Designing an antibody Fv against a Bacillota 3-hydroxyacyl-CoA dehydrogenase

Target sequence, possibly one domain of the enzyme: MLRYDYPYNGKRYLANLNTGEIHDLLNEKPQCQINEIINFKMADTYTEALVTLGFHTSYLKPNGCHYCLPSEDKG

Starting Fv, with each chain numbered sequentially (H: marks heavy-chain residues, L: light-chain residues, and target residues have no prefix): VH: EVQLVESGGGLVQPGGSLRLSCAASGFTVSSYEIHWVRQAPGKGLEWVGALDTDGDKQYNSNLKSRFTISRDTSKNTVYLQMNSLRAEDTAVYYCARANFPEDGYIFDYWGQGTLVTVSS VL: DIQMTQSPSSLSASVGDRVTITCRASESIRDFLSWYQQKPGKAPKLLIYNANSLQSGVPSRFSGSGSGTDFTLTISSLQPEDFATYYCKQLLYLPYTFGQGTKVEIK

The predicted pose of the binder on its target:
Amino acid sequence: MLRYDYPYNGKRYLANLNTGEIHDLLNEKPQCQINEIINFKMADTYTEALVTLGFHTSYLKPNGCHYCLPSEDKG
Amino acid sequence: EVQLVESGGGLVQPGGSLRLSCAASGFTVSSYEIHWVRQAPGKGLEWVGALDTDGDKQYNSNLKSRFTISRDTSKNTVYLQMNSLRAEDTAVYYCARANFPEDGYIFDYWGQGTLVTVSS
Amino acid sequence: DIQMTQSPSSLSASVGDRVTITCRASESIRDFLSWYQQKPGKAPKLLIYNANSLQSGVPSRFSGSGSGTDFTLTISSLQPEDFATYYCKQLLYLPYTFGQGTKVEIK
């Protein structure tokens, strides 16, 4: 289920600014280890997550999380 | 009605400074990304930089950190501070609002532009 | 930086013609490609986003196609108000970059 408290603010996607990994919190799994992610931005759409990642970390390749966003997992 | 109005352009000598304003109406400026794009006379468009909703900024690295973007939410206005101006900075400067329609990313509203002329 | 190369740089056409403009990115930008129309003295106007999505209020004679590196804007039947300069723009990697423009002139 979505996380409504700050800093998640009820938004669906999490862009990890340290790894380039994007998580879909509607499909969150324990393996995602969301609580361990400290440098991130929240987004309402996948496109916003990608753009936000590129805005802050142009050197990271975007990648969907294997567990919660496998359709965007590029390895 | 969403509107962006740029102002503050004019004639300036090389090495000088100008601050451009982008006054927003019909929306809260801190709720959207605001971008600056410029166009030299008779030339194409060049992205200058942007300010996101969290107040984070990014700049076109080709501009050598001579420009600074800021906002004043009480005036619903975004600023472009331009320093150490050069002849190649002569351009019409536009501000634009970004938006995320379903599965998209767009600049949906643009101002009319303000002309900056850098001439000795 | 991602280089965006438009072709042709200019073209002459008549009302009713089918016009095709191409845009090539120096590396994949997925579908993060917008097309803009600009008339003299005016700001750019968004036509197409996500490579092929028509912006609200834009006539259906405009269409976009492509993904990755090769993109096309098509005007199926050119109208008098379509004489303008057209730009593609990538929105995936900073700095966001525009093509050099394609000027569509009356024949």
């Amino acid at each position: 289920m979505l996380r409504y408290d700050y800093p998640y603010n009820g938004k669906r996607y999490l862009a990890n600014l340290n790894t380039g990994e994007i998580h879909d919190l509607l499909n969150e799994k324990p393996q995602c280890q969301i609580n361990e992610i400290i440098n991130f931005k929240m987004a309402d759409t996948y496109t916003e997550a990608l753009v936000t990642l590129g805005f802050h970390t142009s050197y990271l390749k975007p990648n969907g999380c294997h567990y919660c966003l496998p359709s965007e997992d590029k390895g | 009605e969403v509107q962006l109005v740029e102002s503050g352009g004019g004639l300036v000598q090389p090495g000088g400074s100008l601050r451009l304003s982008c006054a927003a109406s019909g929306f809260t400026v801190s709720s959207y990304e605001i971008h600056w794009v410029r166009q030299a006379p008779g030339k194409g468009l060049e992205w200058v930089g942007a300010l996101d909703t969290d107040g984070d900024k990014q700049y076109n690295s080709n501009l050598k950190s001579r420009f600074t973007i800021s906002r004043d939410t009480s005036k619903n206005t975004v600023y472009l501070q331009m320093n150490s101006l050069r002849a190649e900075d002569t351009a019409v400067y536009y501000c634009a609002r970004a938006n995320f329609p379903e599965d998209g990313y767009i600049f949906d509203y643009w101002g009319q532009g303000t002309l900056v002329t850098v001439s000795s | 930086d991602i280089q965006m190369t438009q072709s042709p740089s200019s073209l002459s056409a008549s009302v009713g013609d089918r016009v095709t403009i191409t845009c090539r990115a120096s590396e994949s930008i997925r579908d993060f490609l917008s097309w803009y129309q600009q008339k003299p003295g005016k700001a750019p106007k968004l036509l197409i986003y996500n490579a092929n999505s028509l912006q609200s209020g834009v006539p259906s004679r405009f269409s976009g196609s492509g993904s990755g590196t090769d993109f096309t804007l098509t005007i199926s039947s050119l109208q008098p108000e379509d004489f303008a300069t057209y730009y593609c723009k990538q929105l995936l990697y900073l700095p966001y970059t525009f093509g050099q423009g394609t000027k569509v002139e009356i024949k």

All structures and binding changes here are computed predictions, not measurements.

Problem. The starting design is the first reference. Its L:Y93, in CDR-L3, makes no lasting target contact. What does L:Y93R do?

Solution. Predicted binding is about the same. The arginine only grazes S58, and the mutation is not kept.

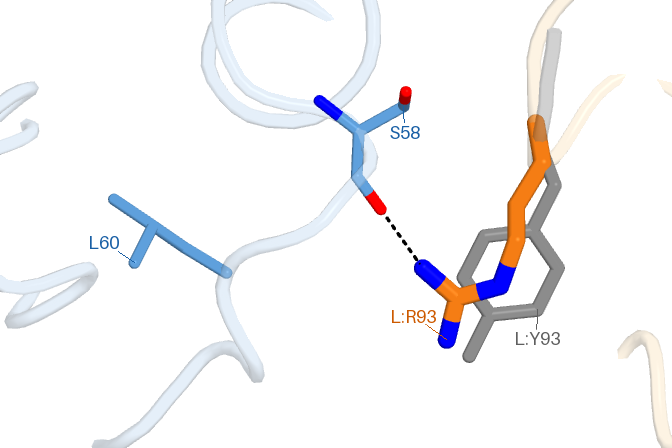
L:Y93R near S58 and L60, with the old side chain gray, the new one orange and target residues blue. Each close-up shows one of several predicted models, with close polar atoms joined by dashes; the description keeps to bonds found in a majority of the models.

Problem. In CDR-H2, H:D52 and H:Q58 lie against F55, hydrogen-bonding to H56 and the F55 backbone respectively, while H:D54 forms a salt bridge with K41. L:R30 brushes Y46, L50 and P62. How do H:D52Q, H:D54Q, H:Q58K and L:R30L fare together?

Solution. They are predicted to impair binding greatly. H:Q52 keeps its contacts, but H:Q54 leaves K41 and H:K58 loses the backbone bond. Removing negative charge near K41 may contribute, though no mutation is isolated.

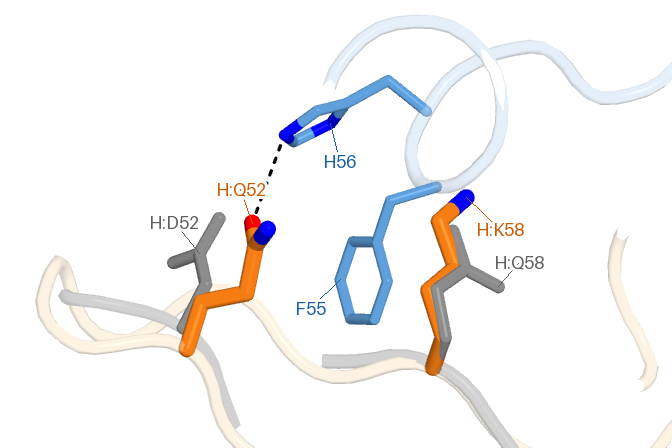
H:D52Q and H:Q58K with F55 and H56.

Problem. L:L94 rests against F55. What follows from L:L94E?

Solution. This mutation alone is predicted to impair binding severely. Glutamate only skims G54 and F55, and L:F32 loses its packing with V51. A charge probably suits this nonpolar patch poorly.

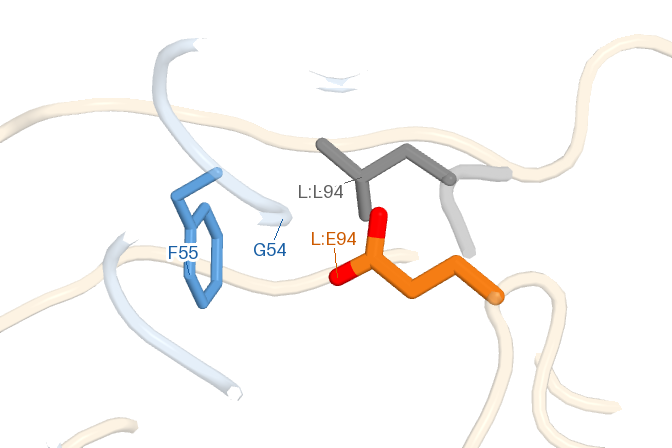
L:L94E with G54 and F55.

Problem. H:E33 grazes V51, L:F32 covers T47, L50 and V51, L:L92 grazes G54, and L:L94 meets F55. What about H:E33Y, L:F32L, L:L92F and L:L94V?

Solution. The variant is predicted to improve binding and becomes the reference. H:Y33 packs against F55, L:L32 against L50 and L:F92 against P62. L:V94 retains F55 and makes a backbone-to-backbone hydrogen bond with G54. Elsewhere, H:D52 pairs with K41 and L:R30 bonds to Y46. Fuller coverage of the nonpolar surface plausibly helps, but the credit is shared.

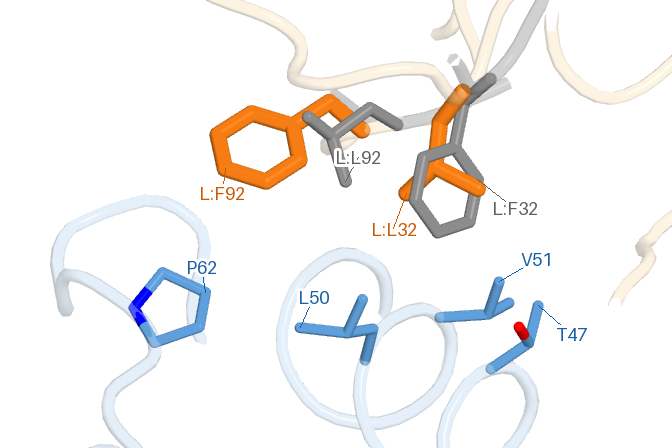
L:F32L and L:L92F with T47, L50, V51 and P62.

Problem. H:F107, in CDR-H3, has no steady contact with the target. Does H:F107W matter?

Solution. It is predicted to improve binding, and the reference adopts it. Tryptophan also stays off the target, but L:Y96 now meets F55. The larger ring may act indirectly by adjusting its neighbours.

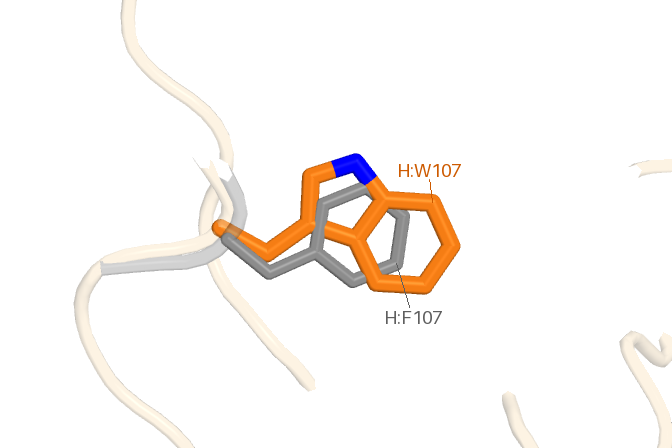
H:F107W, with no target residue close enough to show.

Problem. H:P101, in the same loop, also lacks a steady contact. What does H:P101A do?

Solution. Predicted binding hardly moves, so proline stays. Alanine makes no contact either, and L:Y96 slips off F55, so that contact alone seems a weak explanation for the previous gain.

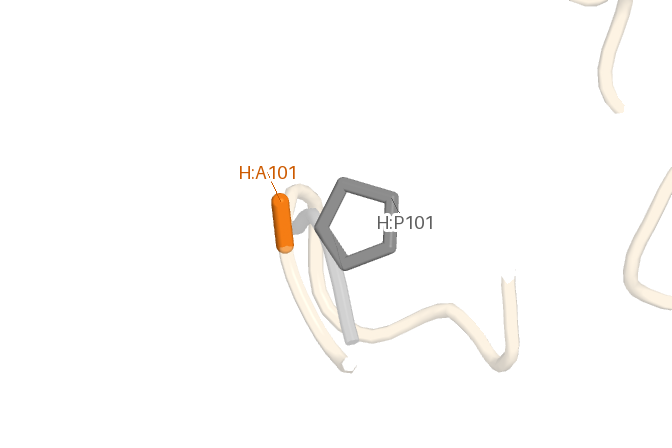
H:P101A, with no target residue close enough to show.

Problem. H:A50 and L:Y96 touch F55, and L:F92 lies against L50 and P62. What comes of H:A50M, L:F92L and L:Y96V?

Solution. The set is predicted to impair binding greatly. Methionine still reaches F55, but L:V96 does not, L:L92 merely brushes the target, and L:R30 loses its bonds to Y46 and the P62 backbone. Removing two aromatic rings may loosen the light chain's fit.

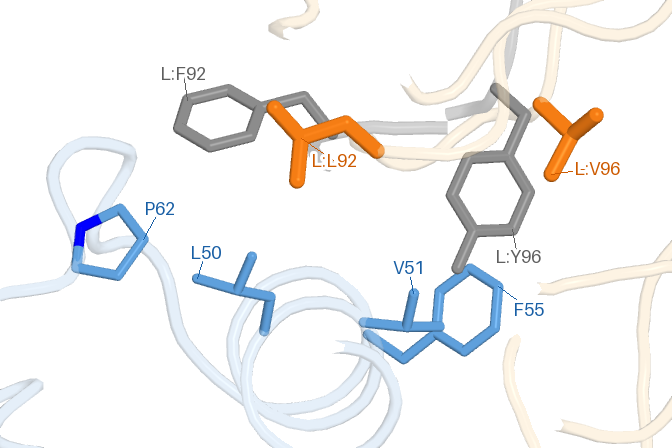
L:F92L and L:Y96V with L50, V51, F55 and P62.

Problem. H:D103 hydrogen-bonds to T45 and T47, L:L32 contacts L50, and L:N50 grazes T47. How do H:D103E, L:L32F and L:N50Q compare?

Solution. Binding is predicted to stay similar, and none is kept. Glutamate holds T47 but loses T45, L:Q50 makes no lasting contact, and L:R30 loses hydrogen bonds. L:F32 spreads across T47, L50 and V51, perhaps offsetting those losses.

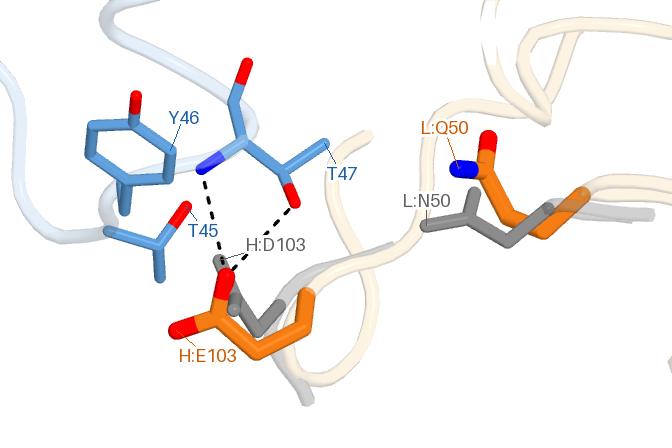
H:D103E and L:N50Q with T45, Y46 and T47.

Problem. H:Y33 contacts F55, H:D54 and H:D56 pair with K41, and L:F92 covers L50 and P62. What happens with H:Y33L, H:D54M, H:D56I and L:F92L?

Solution. Together they are predicted to impair binding sharply. H:I56 packs against F55 and H56, but H:L33 and L:L92 largely withdraw, and every salt bridge to K41 disappears, including that of H:D52. New ones from L:E27 to K61 and L:R30 to E72 apparently cannot compensate.

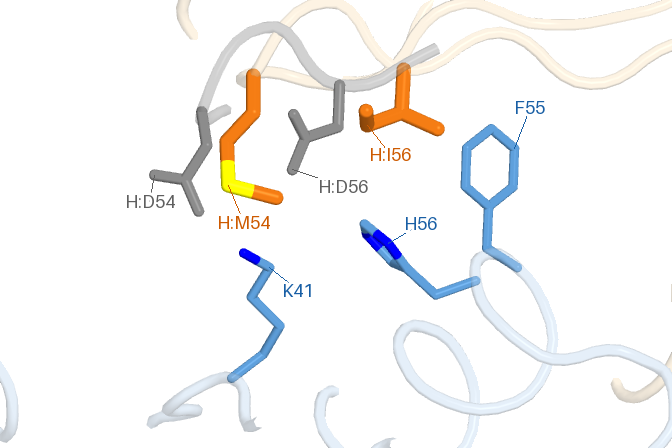
H:D56I and H:D54M with K41, F55 and H56.

Problem. H:A50 sits against F55, L:L32 against L50, and L:L91 just reaches V51. What do H:A50R, L:L32M and L:L91I do?

Solution. They are predicted to impair binding. The light-chain replacements keep similar contacts, whereas H:R50, H:Y33 and H:D52 all lose their packing with F55. The long, charged arginine is the likeliest disruptor.

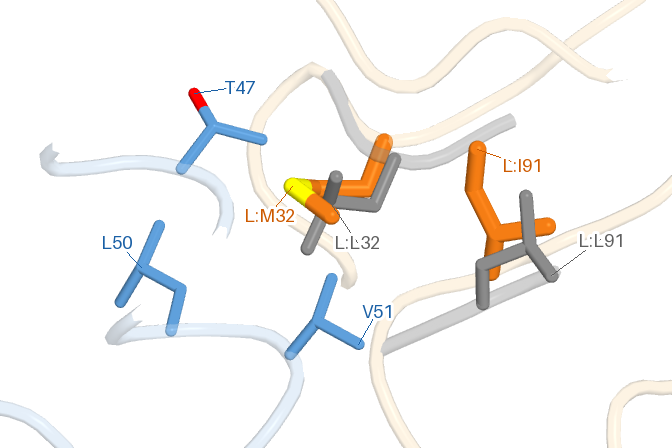
L:L32M and L:L91I with T47, L50 and V51.

Problem. H:K57 lightly touches F55. What is the effect of H:K57R?

Solution. No real change in binding is predicted, and lysine stays. Arginine preserves both the charge and the glancing contact.

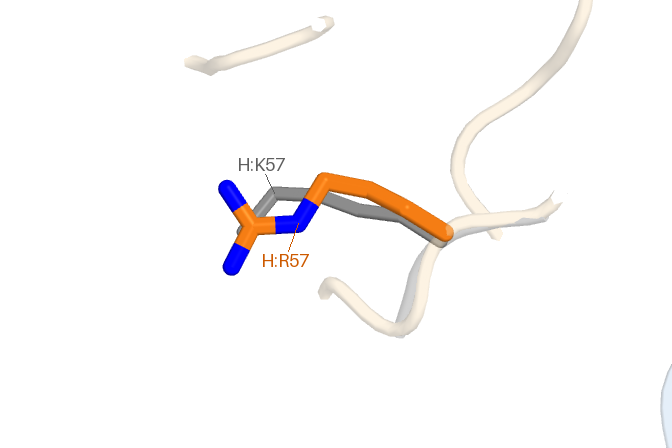
H:K57R, with no target residue close enough to show.

Problem. H:A50 and H:Q58 contact F55, H:F100 covers T47, E48 and V51, and L:R30 bonds to Y46 and the P62 backbone. What about H:A50Y, H:Q58F, H:F100Q and L:R30H?

Solution. The variant is predicted to impair binding greatly. Its placement on the target is too uncertain to read contacts from. Crowding around F55 and loss of the H:F100 ring are possible causes.

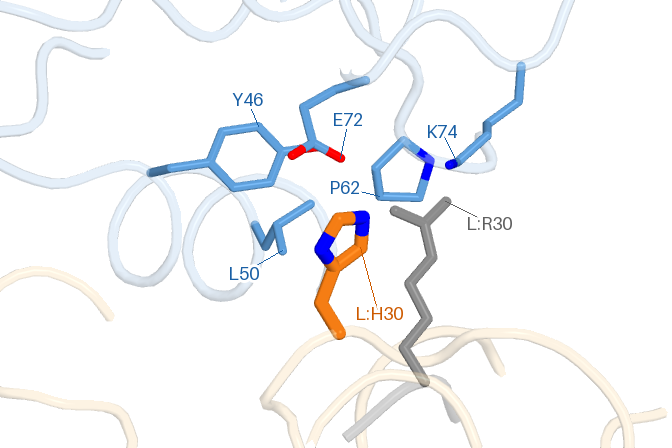
L:R30H with Y46, L50, P62, E72 and K74.

Problem. H:Y33 and L:V94 meet F55, H:F100 covers T47, E48 and V51, and L:Y93 lies along G54 and S58. How do H:Y33V, H:F100Y, L:Y93S and L:V94L fare?

Solution. This combination is predicted to impair binding. H:V33 leaves the target, H:Y100 loses T47, L:S93 barely reaches it, and L:L94 lacks the G54 backbone bond. Thinner packing around G54 and F55 may be responsible.

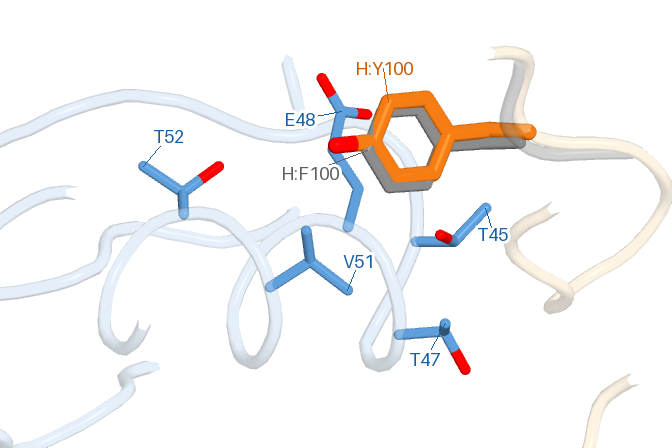
H:F100Y with T45, T47, E48, V51 and T52.

Problem. H:A50 contacts F55 and H:K57 grazes it, while H:F100 and L:Y93 sit as just described. What follows from H:A50P, H:K57E, H:F100Y and L:Y93L?

Solution. These are predicted to impair binding heavily. H:P50 and L:L93 keep their contacts, H:E57 has none, H:Y100 again misses T47, and H:D52 loses K41. The contacts hardly explain so large a drop, though proline might strain the start of CDR-H2.

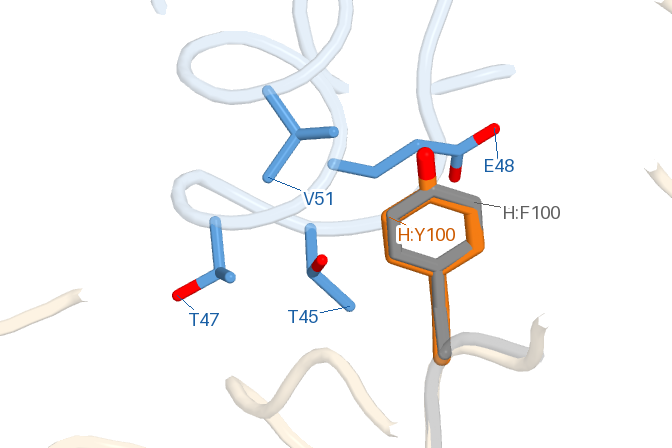
H:F100Y with T45, T47, E48 and V51.

Problem. L:Y93 packs along G54 and S58. What does removing its side chain with L:Y93G do?

Solution. Predicted binding is essentially unchanged, and the reference stands. Glycine only skims those residues, while the L:V94 backbone gains a bond to S58. The ring appears dispensable.

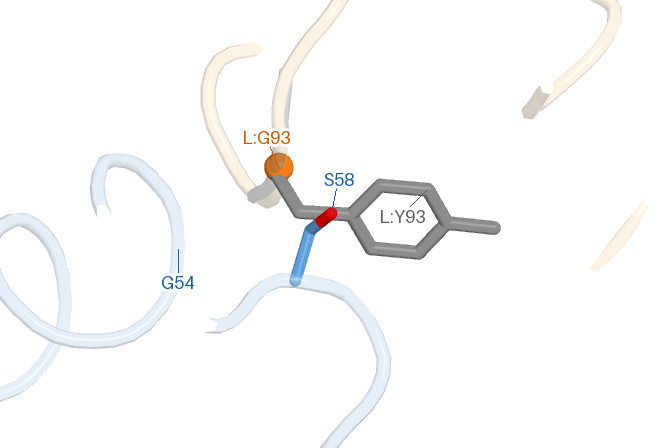
L:Y93G with G54 and S58.

Problem. H:Y105 rests on V51, L:L91 grazes it, and L:Y93 contacts G54 and S58. What about H:Y105F, L:L91A and L:Y93R?

Solution. They are predicted to improve binding, making this variant the reference. Each keeps its predecessor's contacts. H:Y33 adds V51, H:Q58 bonds to the F55 backbone and L:R30 meets K74, although H:D52 loses K41, L:R30 loses Y46 and L:Y96 loses F55. The smaller L:A91 may let the helix settle differently, but it is not tested alone.

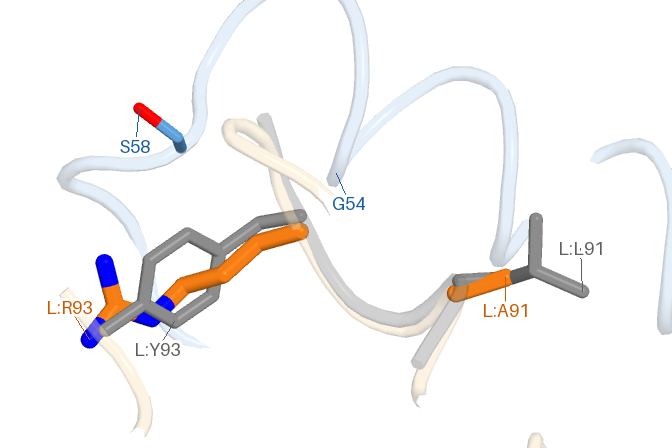
L:Y93R and L:L91A with G54 and S58.

Problem. H:F105 lies against V51. What does the reversal H:F105Y do?

Solution. Binding is predicted to hold level, so phenylalanine stays. Either ring packs against V51, suggesting that removing the hydroxyl did not drive the previous gain.

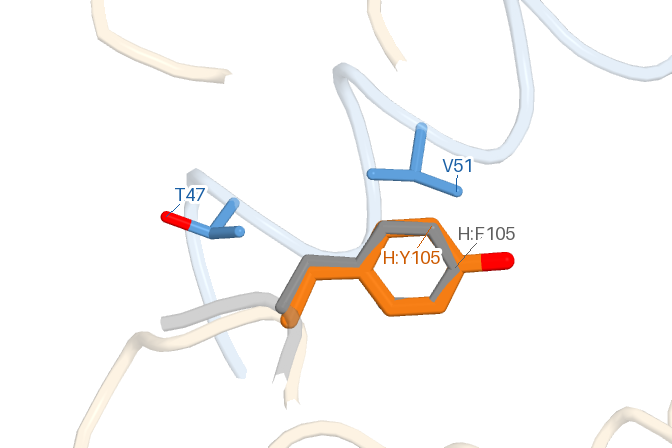
H:F105Y with T47 and V51.

Problem. H:D54 forms a salt bridge with K41. What does H:D54N do?

Solution. Predicted binding barely shifts, and aspartate is retained. Asparagine only grazes K41, but H:D56 still pairs with it, which probably makes the charge at H:D54 expendable.

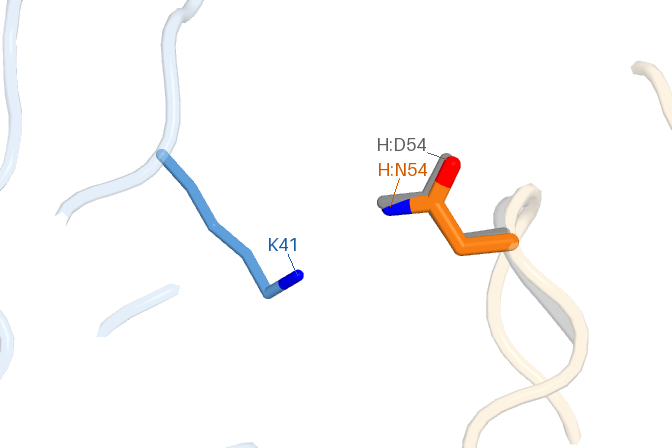
H:D54N with K41.

The best design carries H:E33Y, H:Y105F, H:F107W, L:F32L, L:L91A, L:L92F, L:Y93R and L:L94V. It is predicted to bind far better than the start, with a confidently modelled interface.

Final sequence: VH: EVQLVESGGGLVQPGGSLRLSCAASGFTVSSYYIHWVRQAPGKGLEWVGALDTDGDKQYNSNLKSRFTISRDTSKNTVYLQMNSLRAEDTAVYYCARANFPEDGFIWDYWGQGTLVTVSS VL: DIQMTQSPSSLSASVGDRVTITCRASESIRDLLSWYQQKPGKAPKLLIYNANSLQSGVPSRFSGSGSGTDFTLTISSLQPEDFATYYCKQAFRVPYTFGQGTKVEIK

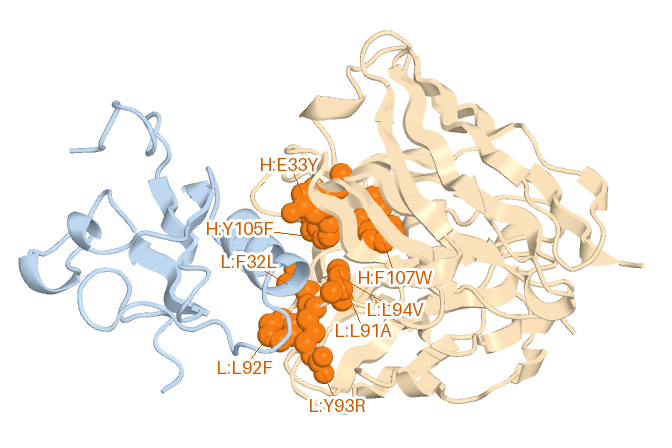
The final complex, with the target pale blue, the binder pale orange and side chains that differ from the start as orange spheres.

The predictions favor nonpolar coverage of the target's helical face at L50, V51 and F55. That means aromatic rings at H:Y33, H:F100 and H:F105 (where tyrosine also serves), hydrophobic side chains at L:L32 and L:V94, and a ring at L:F92 against P62. They also favor tryptophan behind the interface at H:W107. Around the rim, the best design places H:D103 against T45 and T47, H:D52 against H56 and acidic residues beside K41, although H:D54 can lose its charge. L:R93 sits at a tolerant position.

The clearest thing to avoid is glutamate in place of L:V94, beside F55. Every variant that replaces H:A50, H:Y33, H:F100 or L:F92 is also predicted to impair binding, but each carries other mutations, so those warnings are less certain.